User: The target is the UPF0102 protein ACD_49C00034G0005, from an uncultured bacterium: MLSNKNDPSCHFERSEKSISNKKTWDRWELIAIYFLQKKWYKIIDSNYKISGGEVDIIANFNWKTIFIEVKYRKNLSHGIPEESLSKTKKKNILKVIKYYILKNKIKEEDIRFEFIAITEVNEKAKINHFKDVEL

The starting design is a 92-residue minibinder: QESYTISKKTLRLLAPTLQKEPKILQELKKNPGKISEEAKRMAKKIKSLSKPEMRYFDRAMFNDSDEEEAKIEAAAAELEKAIEKLKRLLAQ

Predicted starting complex, target first:
């Protein structure tokens, strides 16, 4: 079940008190979660945030802990997911990953970073899933 | 890199499931001792309906056919009806 994320790390994000453009990201993040669950990923957390960083999705797959960022773009024909992440964003994601694996006693060899790009073109949506992305 | 294409209509059919199911199931958790047996059975039905919708979604991603979209549409409609019924039962 996609939205059965009642663990404490998700509570402040689920209150939906933000005034940002979160409507668009919530929809595409939910689509990405649904897509990942179809591929047998077990969703552990979403919108995981610490001081200094955040990661959209944390999941388990094949005994690895997978950290996933989701990006929505219109008419992105040549975008490369790694290049769409700024150097600062990559550092902040790494901070989250380091904090999470230390807190949960996870080995660095047992993690993976992935990227999902959702591109909307006319009446279609293209979902590109990039596995084993280097930060 | 894995790539999938899906119609925006199919994505719109999934949005009510993605947004409404967690809300109604969260309502069940608030007052577990006050939930009627019919409401409990409907909650089970809601959980069981969402799994087949995932399988139809998978087929639509590779086949973009009107037949697969119709199956997703039917599954989404059935799930929506079940969610609406559970809402009524919880309001009693």
């Amino acid at each position: 079940m996609l939205s059965n994320k009642n663990d404490p790390s998700c509570h402040f994000e689920r209150s939906e008190k933000s005034i940002s453009n979160k409507k668009t990201w919530d929809r595409w993040e939910l689509i990405a979660i649904y897509f990942l669950q179809k591929k047998w990923y077990k969703i552990i957390d979403s919108n995981y945030k610490i001081s200094g960083g955040e990661v959209d999705i944390i999941a388990n797959f094949n005994w690895k802990t997978i950290f996933i960022e989701v990006k929505y773009r219109k008419n992105l024909s040549h975008g490369i997911p790694e290049e769409s992440l700024s150097k600062t964003k990559k550092k902040n994601i790494l901070k989250v990953i380091k904090y999470y694996i230390l807190k949960n006693k996870i080995k660095e060899e047992d993690i993976r970073f992935e990227f999902i790009a959702i591109t909307e073109v006319n009446e279609k949506a293209k979902i590109n899933h990039f596995k084993d992305v280097e930060l | 890199q894995e790539s999938y294409t899906i119609s925006k209509k199919t994505l719109r059919l999934l949005a009510p499931t993605l947004q409404k199911e967690p809300k109604i199931l969260q309502e069940l958790k608030k007052n577990p001792g006050k939930i009627s047996e019919e409401a409990k059975r409907m909650a089970k039905k809601i959980k069981s309906l969402s799994k087949p919708e995932m399988r139809y979604f998978d087929r639509a991603m590779f086949n973009d056919s009107d037949e697969e979209e119709a199956k997703i549409e039917a599954a989404a409609a059935e799930l929506e009806k079940a969610i609406e019924k559970l809402k009524r039962l919880l309001a009693q």

Where is the site?

Reply: It spans the target helix carrying R27, I31 and Y34, the strand from K124 to F130, and nearby loops. The starting design has no reliable pose. All structures and binding outcomes here are computer predictions, not measurements.

User: What is the expected binding outcome of the first trial, K8A+I46V+K71L in the binder?

Reply: Probably diminished binding. These substitutions in helices 1, 2 and 4 leave the binder without a dependable pose, so no contacts explain the drop. The start remains the working design.

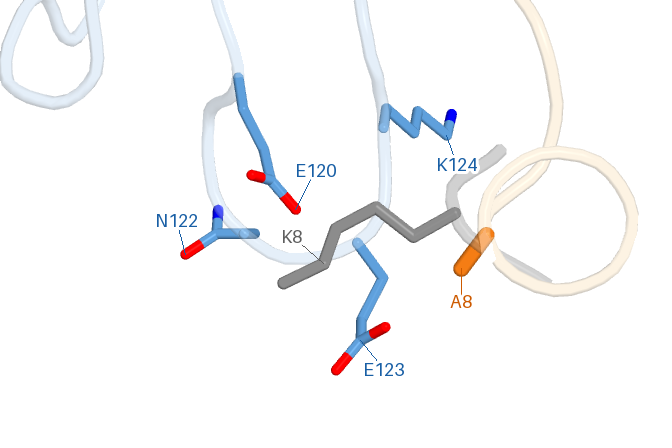
Binder K8A near target E120, N122 and E123, with the old side chain gray, the new one orange and target residues blue. The close-ups each come from a single predicted structure, whose polar contacts are dashed; some don't hold up in repeat predictions, and the text doesn't count them.

User: Say whether R12H+P16D+A75G raises predicted binding.

Reply: It does, greatly, and a defined pose appears. In helix 1, H12 hydrogen-bonds to target R27 and E120 and rests against W28, while D16 forms a salt bridge with R27. Removing arginine may ease repulsion from that target arginine, and removing proline may steady the helix. G75, in helix 4, makes no lasting contact. The credit cannot be divided, and all three enter the working design.

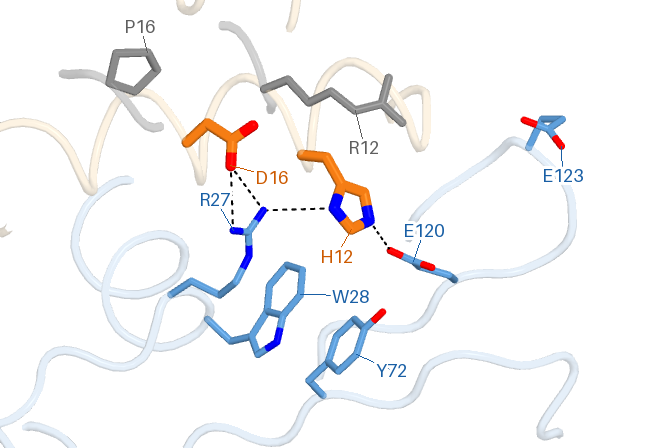
R12H+P16D near target R27, W28 and E120.

User: Is predicted binding enhanced by the T5L+I6E variant?

Reply: No, sharply diminished, and the pose is lost. In the working design's strand, T5 lies against target K124 and I6 pairs backbones with target A125. Glutamate has the same backbone groups, but replacing two beta-branched residues may weaken the strand that presents them.

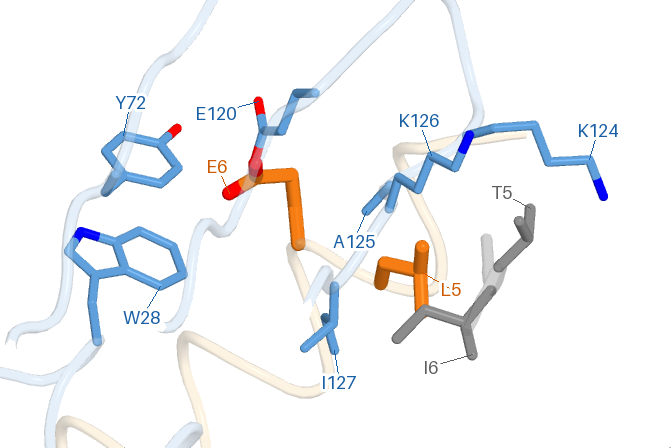
T5L+I6E overlaid on the earlier pose, near target K124, A125 and I127.

User: What is the expected outcome of S7A+L14E+A15I?

Reply: Probably much weaker binding, with no settled pose. Binder S7 only grazes the target, but in helix 1, L14 covers target I31 and Y34, and A15 fits against target R27 and I31. A charge on that greasy surface could be costly, as could bulk in alanine's place.

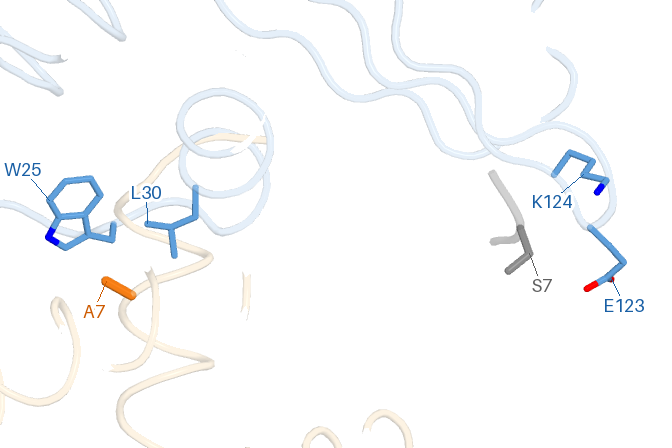
S7A overlaid on the earlier pose, near target E123 and K124.

User: Does H12D+D16E+L18Y raise predicted binding?

Reply: It doesn't; it lowers it steeply, leaving no credible pose. D12 gives up the ring against target W28 and brings an acid near target E120. E16 lengthens the side chain bridging to target R27, and Y18 may crowd target L30, I31 and Y34, where leucine fits. Any of these could be responsible.

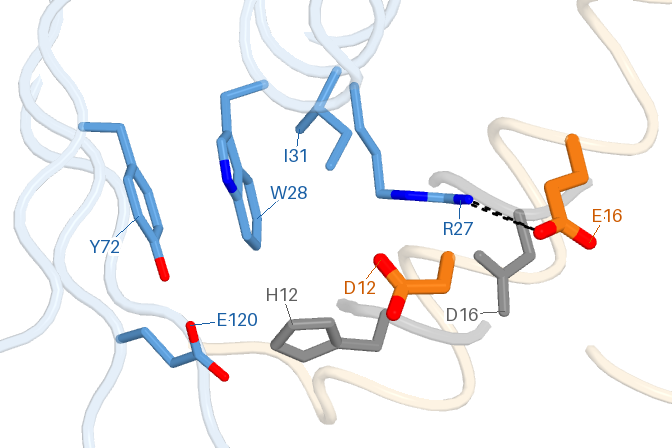
H12D+D16E near target R27, W28 and E120.

User: Is predicted binding enhanced by S3L+A15V+L18V?

Reply: No, greatly diminished, and the pose becomes uncertain. Leucine cannot make binder S3's side-chain hydrogen bond to target N128. Valine suits helices poorly, and it adds bulk at 15 while shortening the reach at 18, both facing target I31. That patch may demand a close fit.

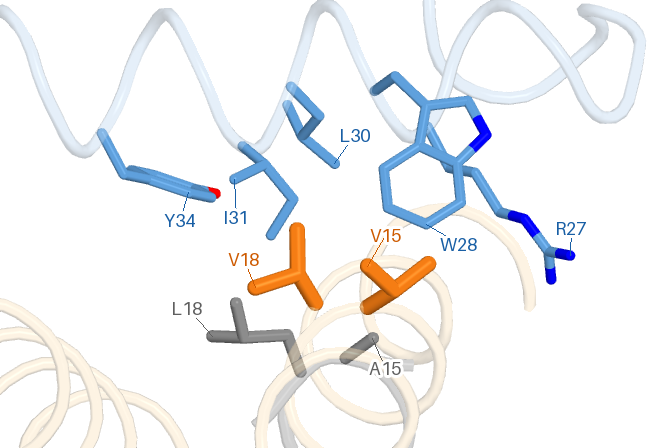
A15V+L18V near target R27, L30, I31 and Y34.

User: What is the expected outcome of K8A+Q19E?

Reply: Probably unchanged binding, so neither is kept. At the start of helix 1, A8 loses lysine's salt bridge to target E123 and hydrogen bond to target N122, but retains the backbone bond to E123. Farther along, E19 turns a hydrogen bond with target R27 into a salt bridge. The effects may cancel, or both may be small.

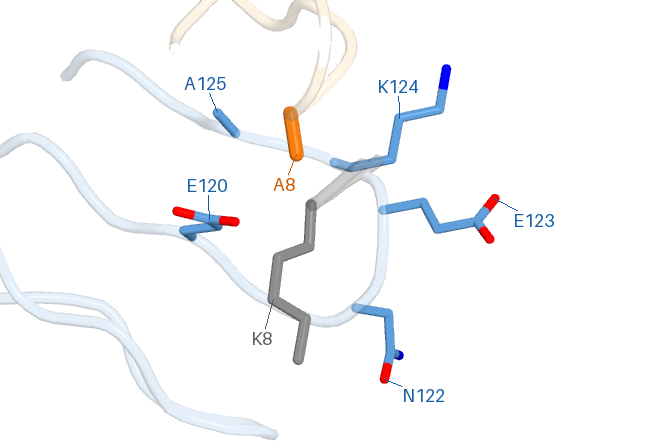
K8A near target E120, N122 and E123.

User: Say whether K8A+Q19E+K29L raises predicted binding.

Reply: It doesn't; binding is flat, and the working design stays. The first two substitutions behave as before. In helix 1, L29 reaches target I19, whereas K29 has no lasting partner, but this extra hydrophobic contact brings no evident benefit.

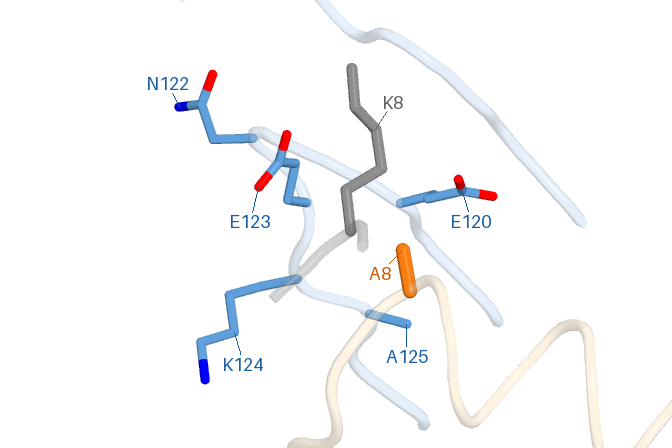
K8A beside target E120, E123 and K124.

User: Is predicted binding enhanced by S3F+K8E+L11K?

Reply: No, heavily diminished, with no trustworthy pose. Binder L11 nestles among target W28, I31, I118 and A125, where lysine would probably bury a charge. E8 would face the target acids E120 and E123, and F3 removes the hydroxyl available to target N128.

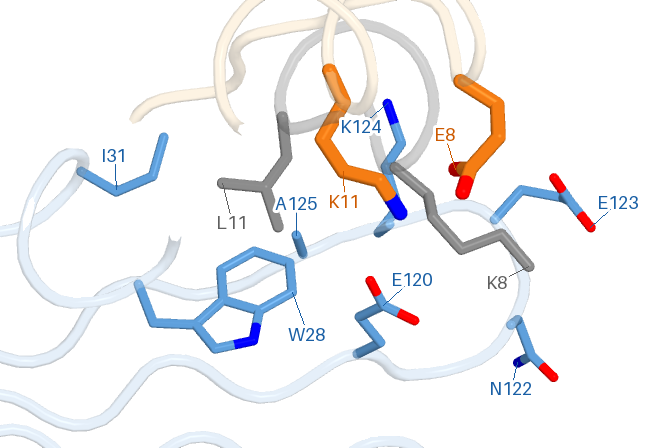
K8E+L11K overlaid on the earlier pose, near target W28, I31, E120 and E123.

User: What is the expected outcome of E2Y+S3K+D58W?

Reply: Probably far weaker binding, without a stable pose. Binder E2, in the strand, forms salt bridges with target K39 and K131. Binder D58, in helix 3, pairs with target K38 and hydrogen-bonds to Y34. Removing both acids and adding a lysine plausibly mismatches this positive region.

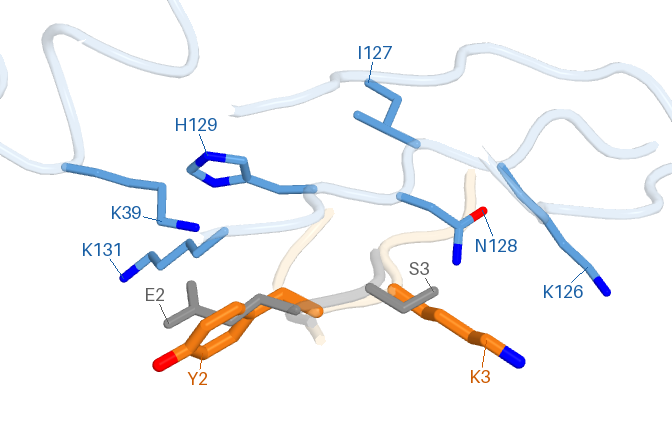
E2Y+S3K near target K39, N128 and K131.

User: Does E2R+L14H+D58E raise predicted binding?

Reply: It doesn't; it lowers it, though a pose survives. R2 loses both salt bridges and the backbone bond to target H129. H14 still meets target I31 but leaves Y34. E58 keeps the bridge to target K38 without the hydrogen bond to Y34. Binder L18 also loses that tyrosine, suggesting a loosened helical contact.

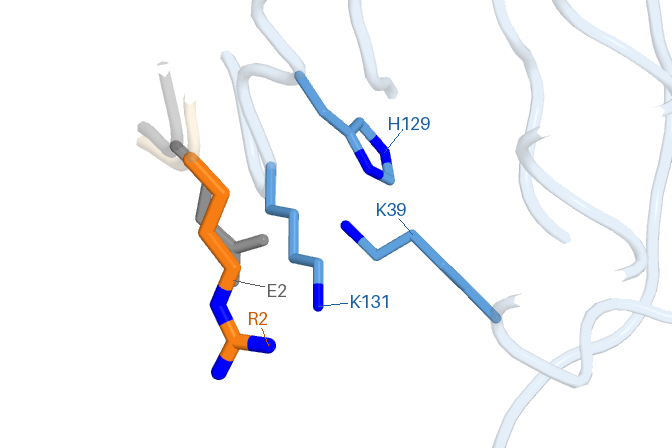
E2R near target K39, H129 and K131.

User: Is predicted binding enhanced by Q19E+P22M+K51N?

Reply: Yes, greatly enhanced, and all three join the working design. E19 forms a salt bridge with target R27. M22 lies against target W25, as proline does, but may mould to the ring better and regularize helix 1. N51, in a loop, merely brushes target P8. Q19E brings no gain alongside K8A, so the other two may matter, but none is tested alone.

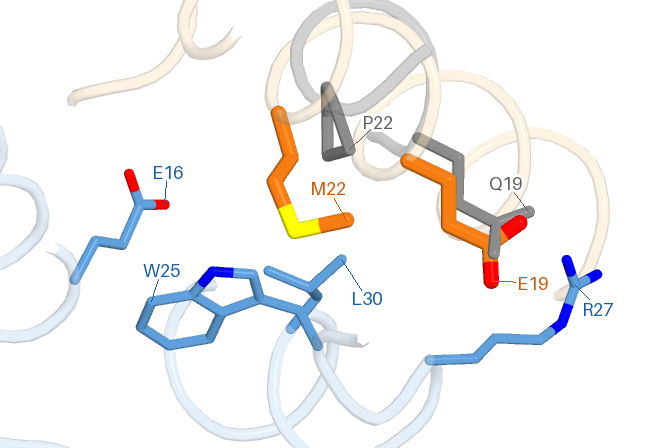
Q19E+P22M near target W25, R27 and L30.

User: What is the expected outcome of Q26E+A43V+K47F?

Reply: Probably diminished binding, in a shifted pose. In helix 2, F47 exchanges lysine's salt bridge with target E13 for contact with target P8, while position 43 stays off the interface. Position 26, in helix 1, only skims the target either way. The contacts do not single out a cause.

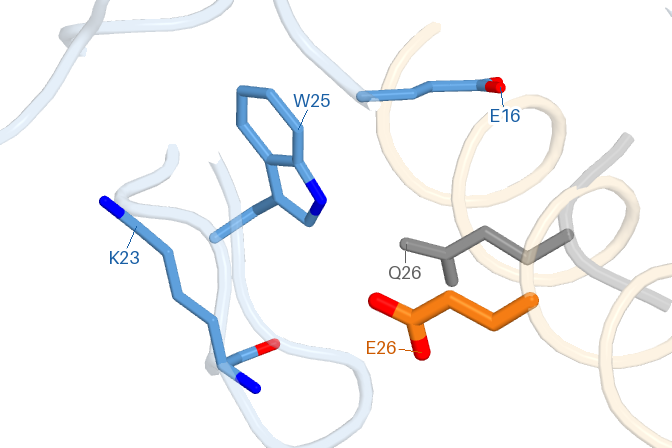
Q26E near target E16, K23 and W25.

User: Say whether S7N+E19Q+E53R raises predicted binding.

Reply: It doesn't; it lowers it, and the pose moves. N7 gains a hydrogen bond to target K124, but Q19 reduces the salt bridge with target R27 to a hydrogen bond. In helix 3, R53 loses glutamate's contact with target W40. Giving up two acids against a lysine-rich target may outweigh the new bond.

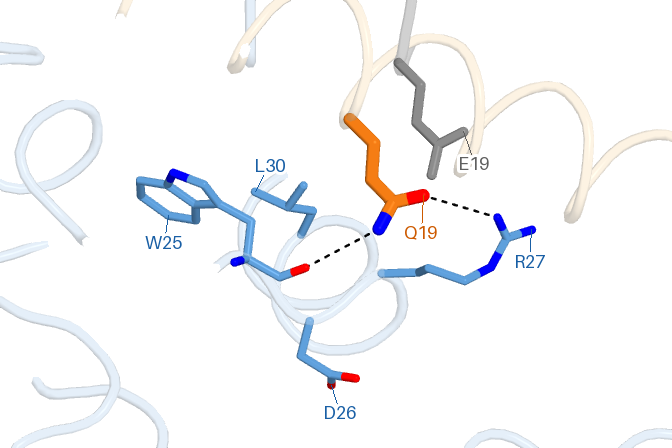
E19Q near target R27 and L30.

User: Is predicted binding enhanced by S7R+A15K+E68D?

Reply: No, strongly diminished. R7 only grazes the target, and loop position 68 has no lasting contact before or after. K15 touches target W28 and I31 in place of R27 and I31, putting a long, charged side chain on a hydrophobic patch. With isoleucine and valine also in weaker variants, position 15 appears to favor something small.

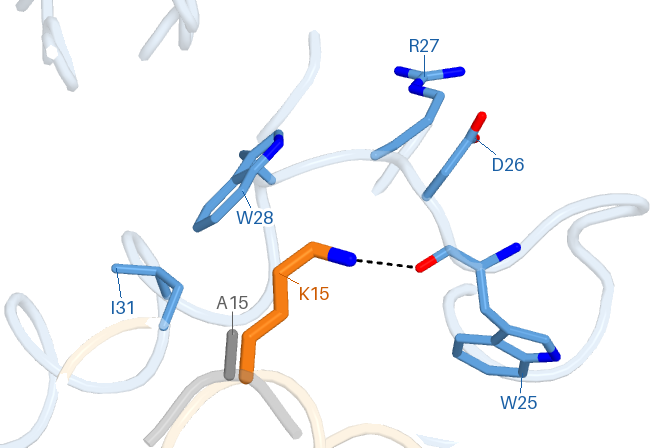
A15K near target R27, W28 and I31.

User: What is the expected outcome of Q26E+N51G+Y56E?

Reply: Probably diminished binding. In helix 3, E56 gives up tyrosine's packing against target W40, while E26 and G51 lose faint contacts. Binder P52 also leaves target K38. The missing aromatic contact is a plausible cause, though this is another weaker variant containing Q26E.

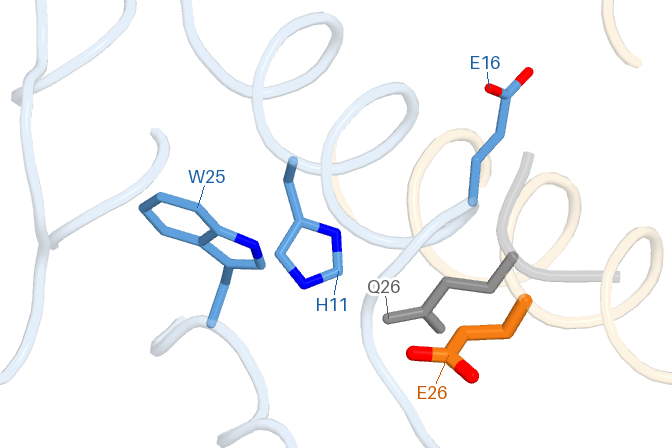
Q26E near target H11, E16 and W25.

User: Does K40E+K47F raise predicted binding?

Reply: It does, and both helix 2 substitutions enter the working design. Their own contacts hardly explain it: position 40 has no lasting partner, and F47 loses the salt bridge to target E13, only brushing E13 and R14. The pose shifts, with binder I6 now packing against target A125 and binder H12 regaining its backbone bond to target R27. Less positive charge may help, but K47F also appears in a weaker variant, so context seems to matter.

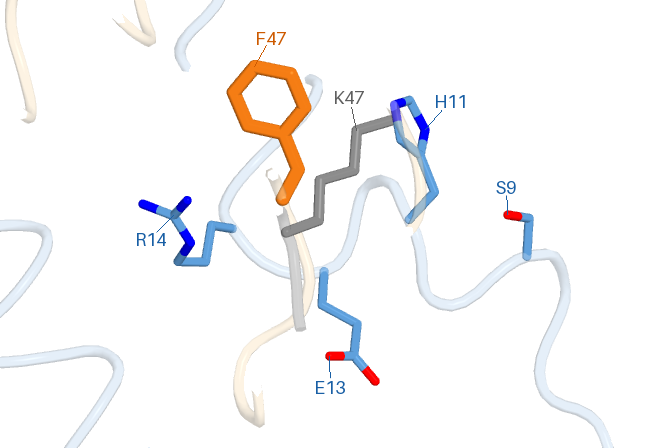
K47F near target S9, E13 and R14.

User: Is predicted binding enhanced by K8A+M61A+K71L?

Reply: No, markedly diminished, and the pose shifts. In helix 3, A61 loses methionine's contact with target F35 and I127. A8 drops the hydrogen bond to target N122, and position 71 stays away from the target. Since K8A is tolerated alongside Q19E earlier, the lost hydrophobic packing is a likely contributor, although K71L could disturb the binder itself.

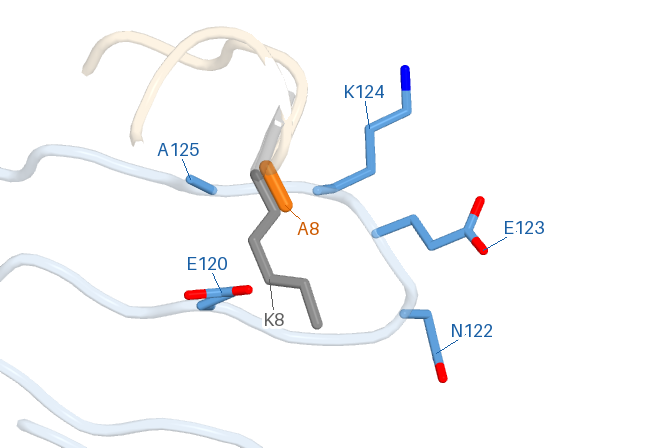
K8A near target E120, N122 and E123.

User: What is the expected outcome of K44R+I46V+K71L?

Reply: Probably much weaker binding. In helix 2, R44 picks up target L2, but V46 lacks I46's backbone hydrogen bond to target R14. Binder E21 loses its salt bridge to R14, and binder L49 leaves target E13 and R14, so the hold on that loop seems to slip. L71 still has no partner, yet every variant carrying it fares worse, leaving the cause unresolved.

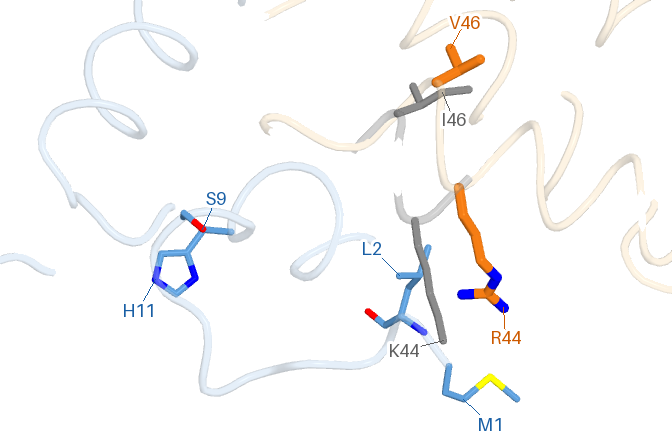
K44R+I46V near target M1, L2, S9 and H11.

User: Which design is best overall?

Reply: The one carrying R12H+P16D+A75G, Q19E+P22M+K51N and K40E+K47F, predicted to bind far better than the start, with a well-defined interface: QESYTISKKTLHLLADTLEKEMKILQELKKNPGKISEEAERMAKKIFSLSNPEMRYFDRAMFNDSDEEEAKIEAGAAELEKAIEKLKRLLAQ

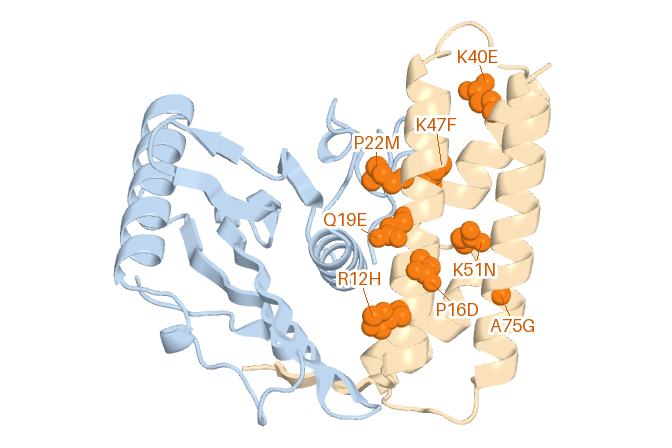
The final complex, with the target pale blue, the binder pale orange and side chains that differ from the start as orange spheres.

User: What does this target want from a binder?

Reply: The predictions favor a strand that pairs with the target's strand through binder positions 2, 4, 6 and 8. Beside it, helix 1 covers target I31 and its neighbors with leucines at 11, 14 and 18 and a small alanine at 15. Binder H12 links target W28 and E120, M22 meets target W25, and M61 and F62 cover target F35.

Around that core, they favor acids facing the target's positive residues: binder D16 and E19 at target R27, E2 at target K39 and K131, D58 at target K38, and E21 at target R14.

They disfavor charges in the hydrophobic patch, bulk at binder position 15, resizing L18, trimming M61, removing those acids and replacing the strand's beta-branched pair. Because the substitutions come in groups, each single-position preference remains an inference.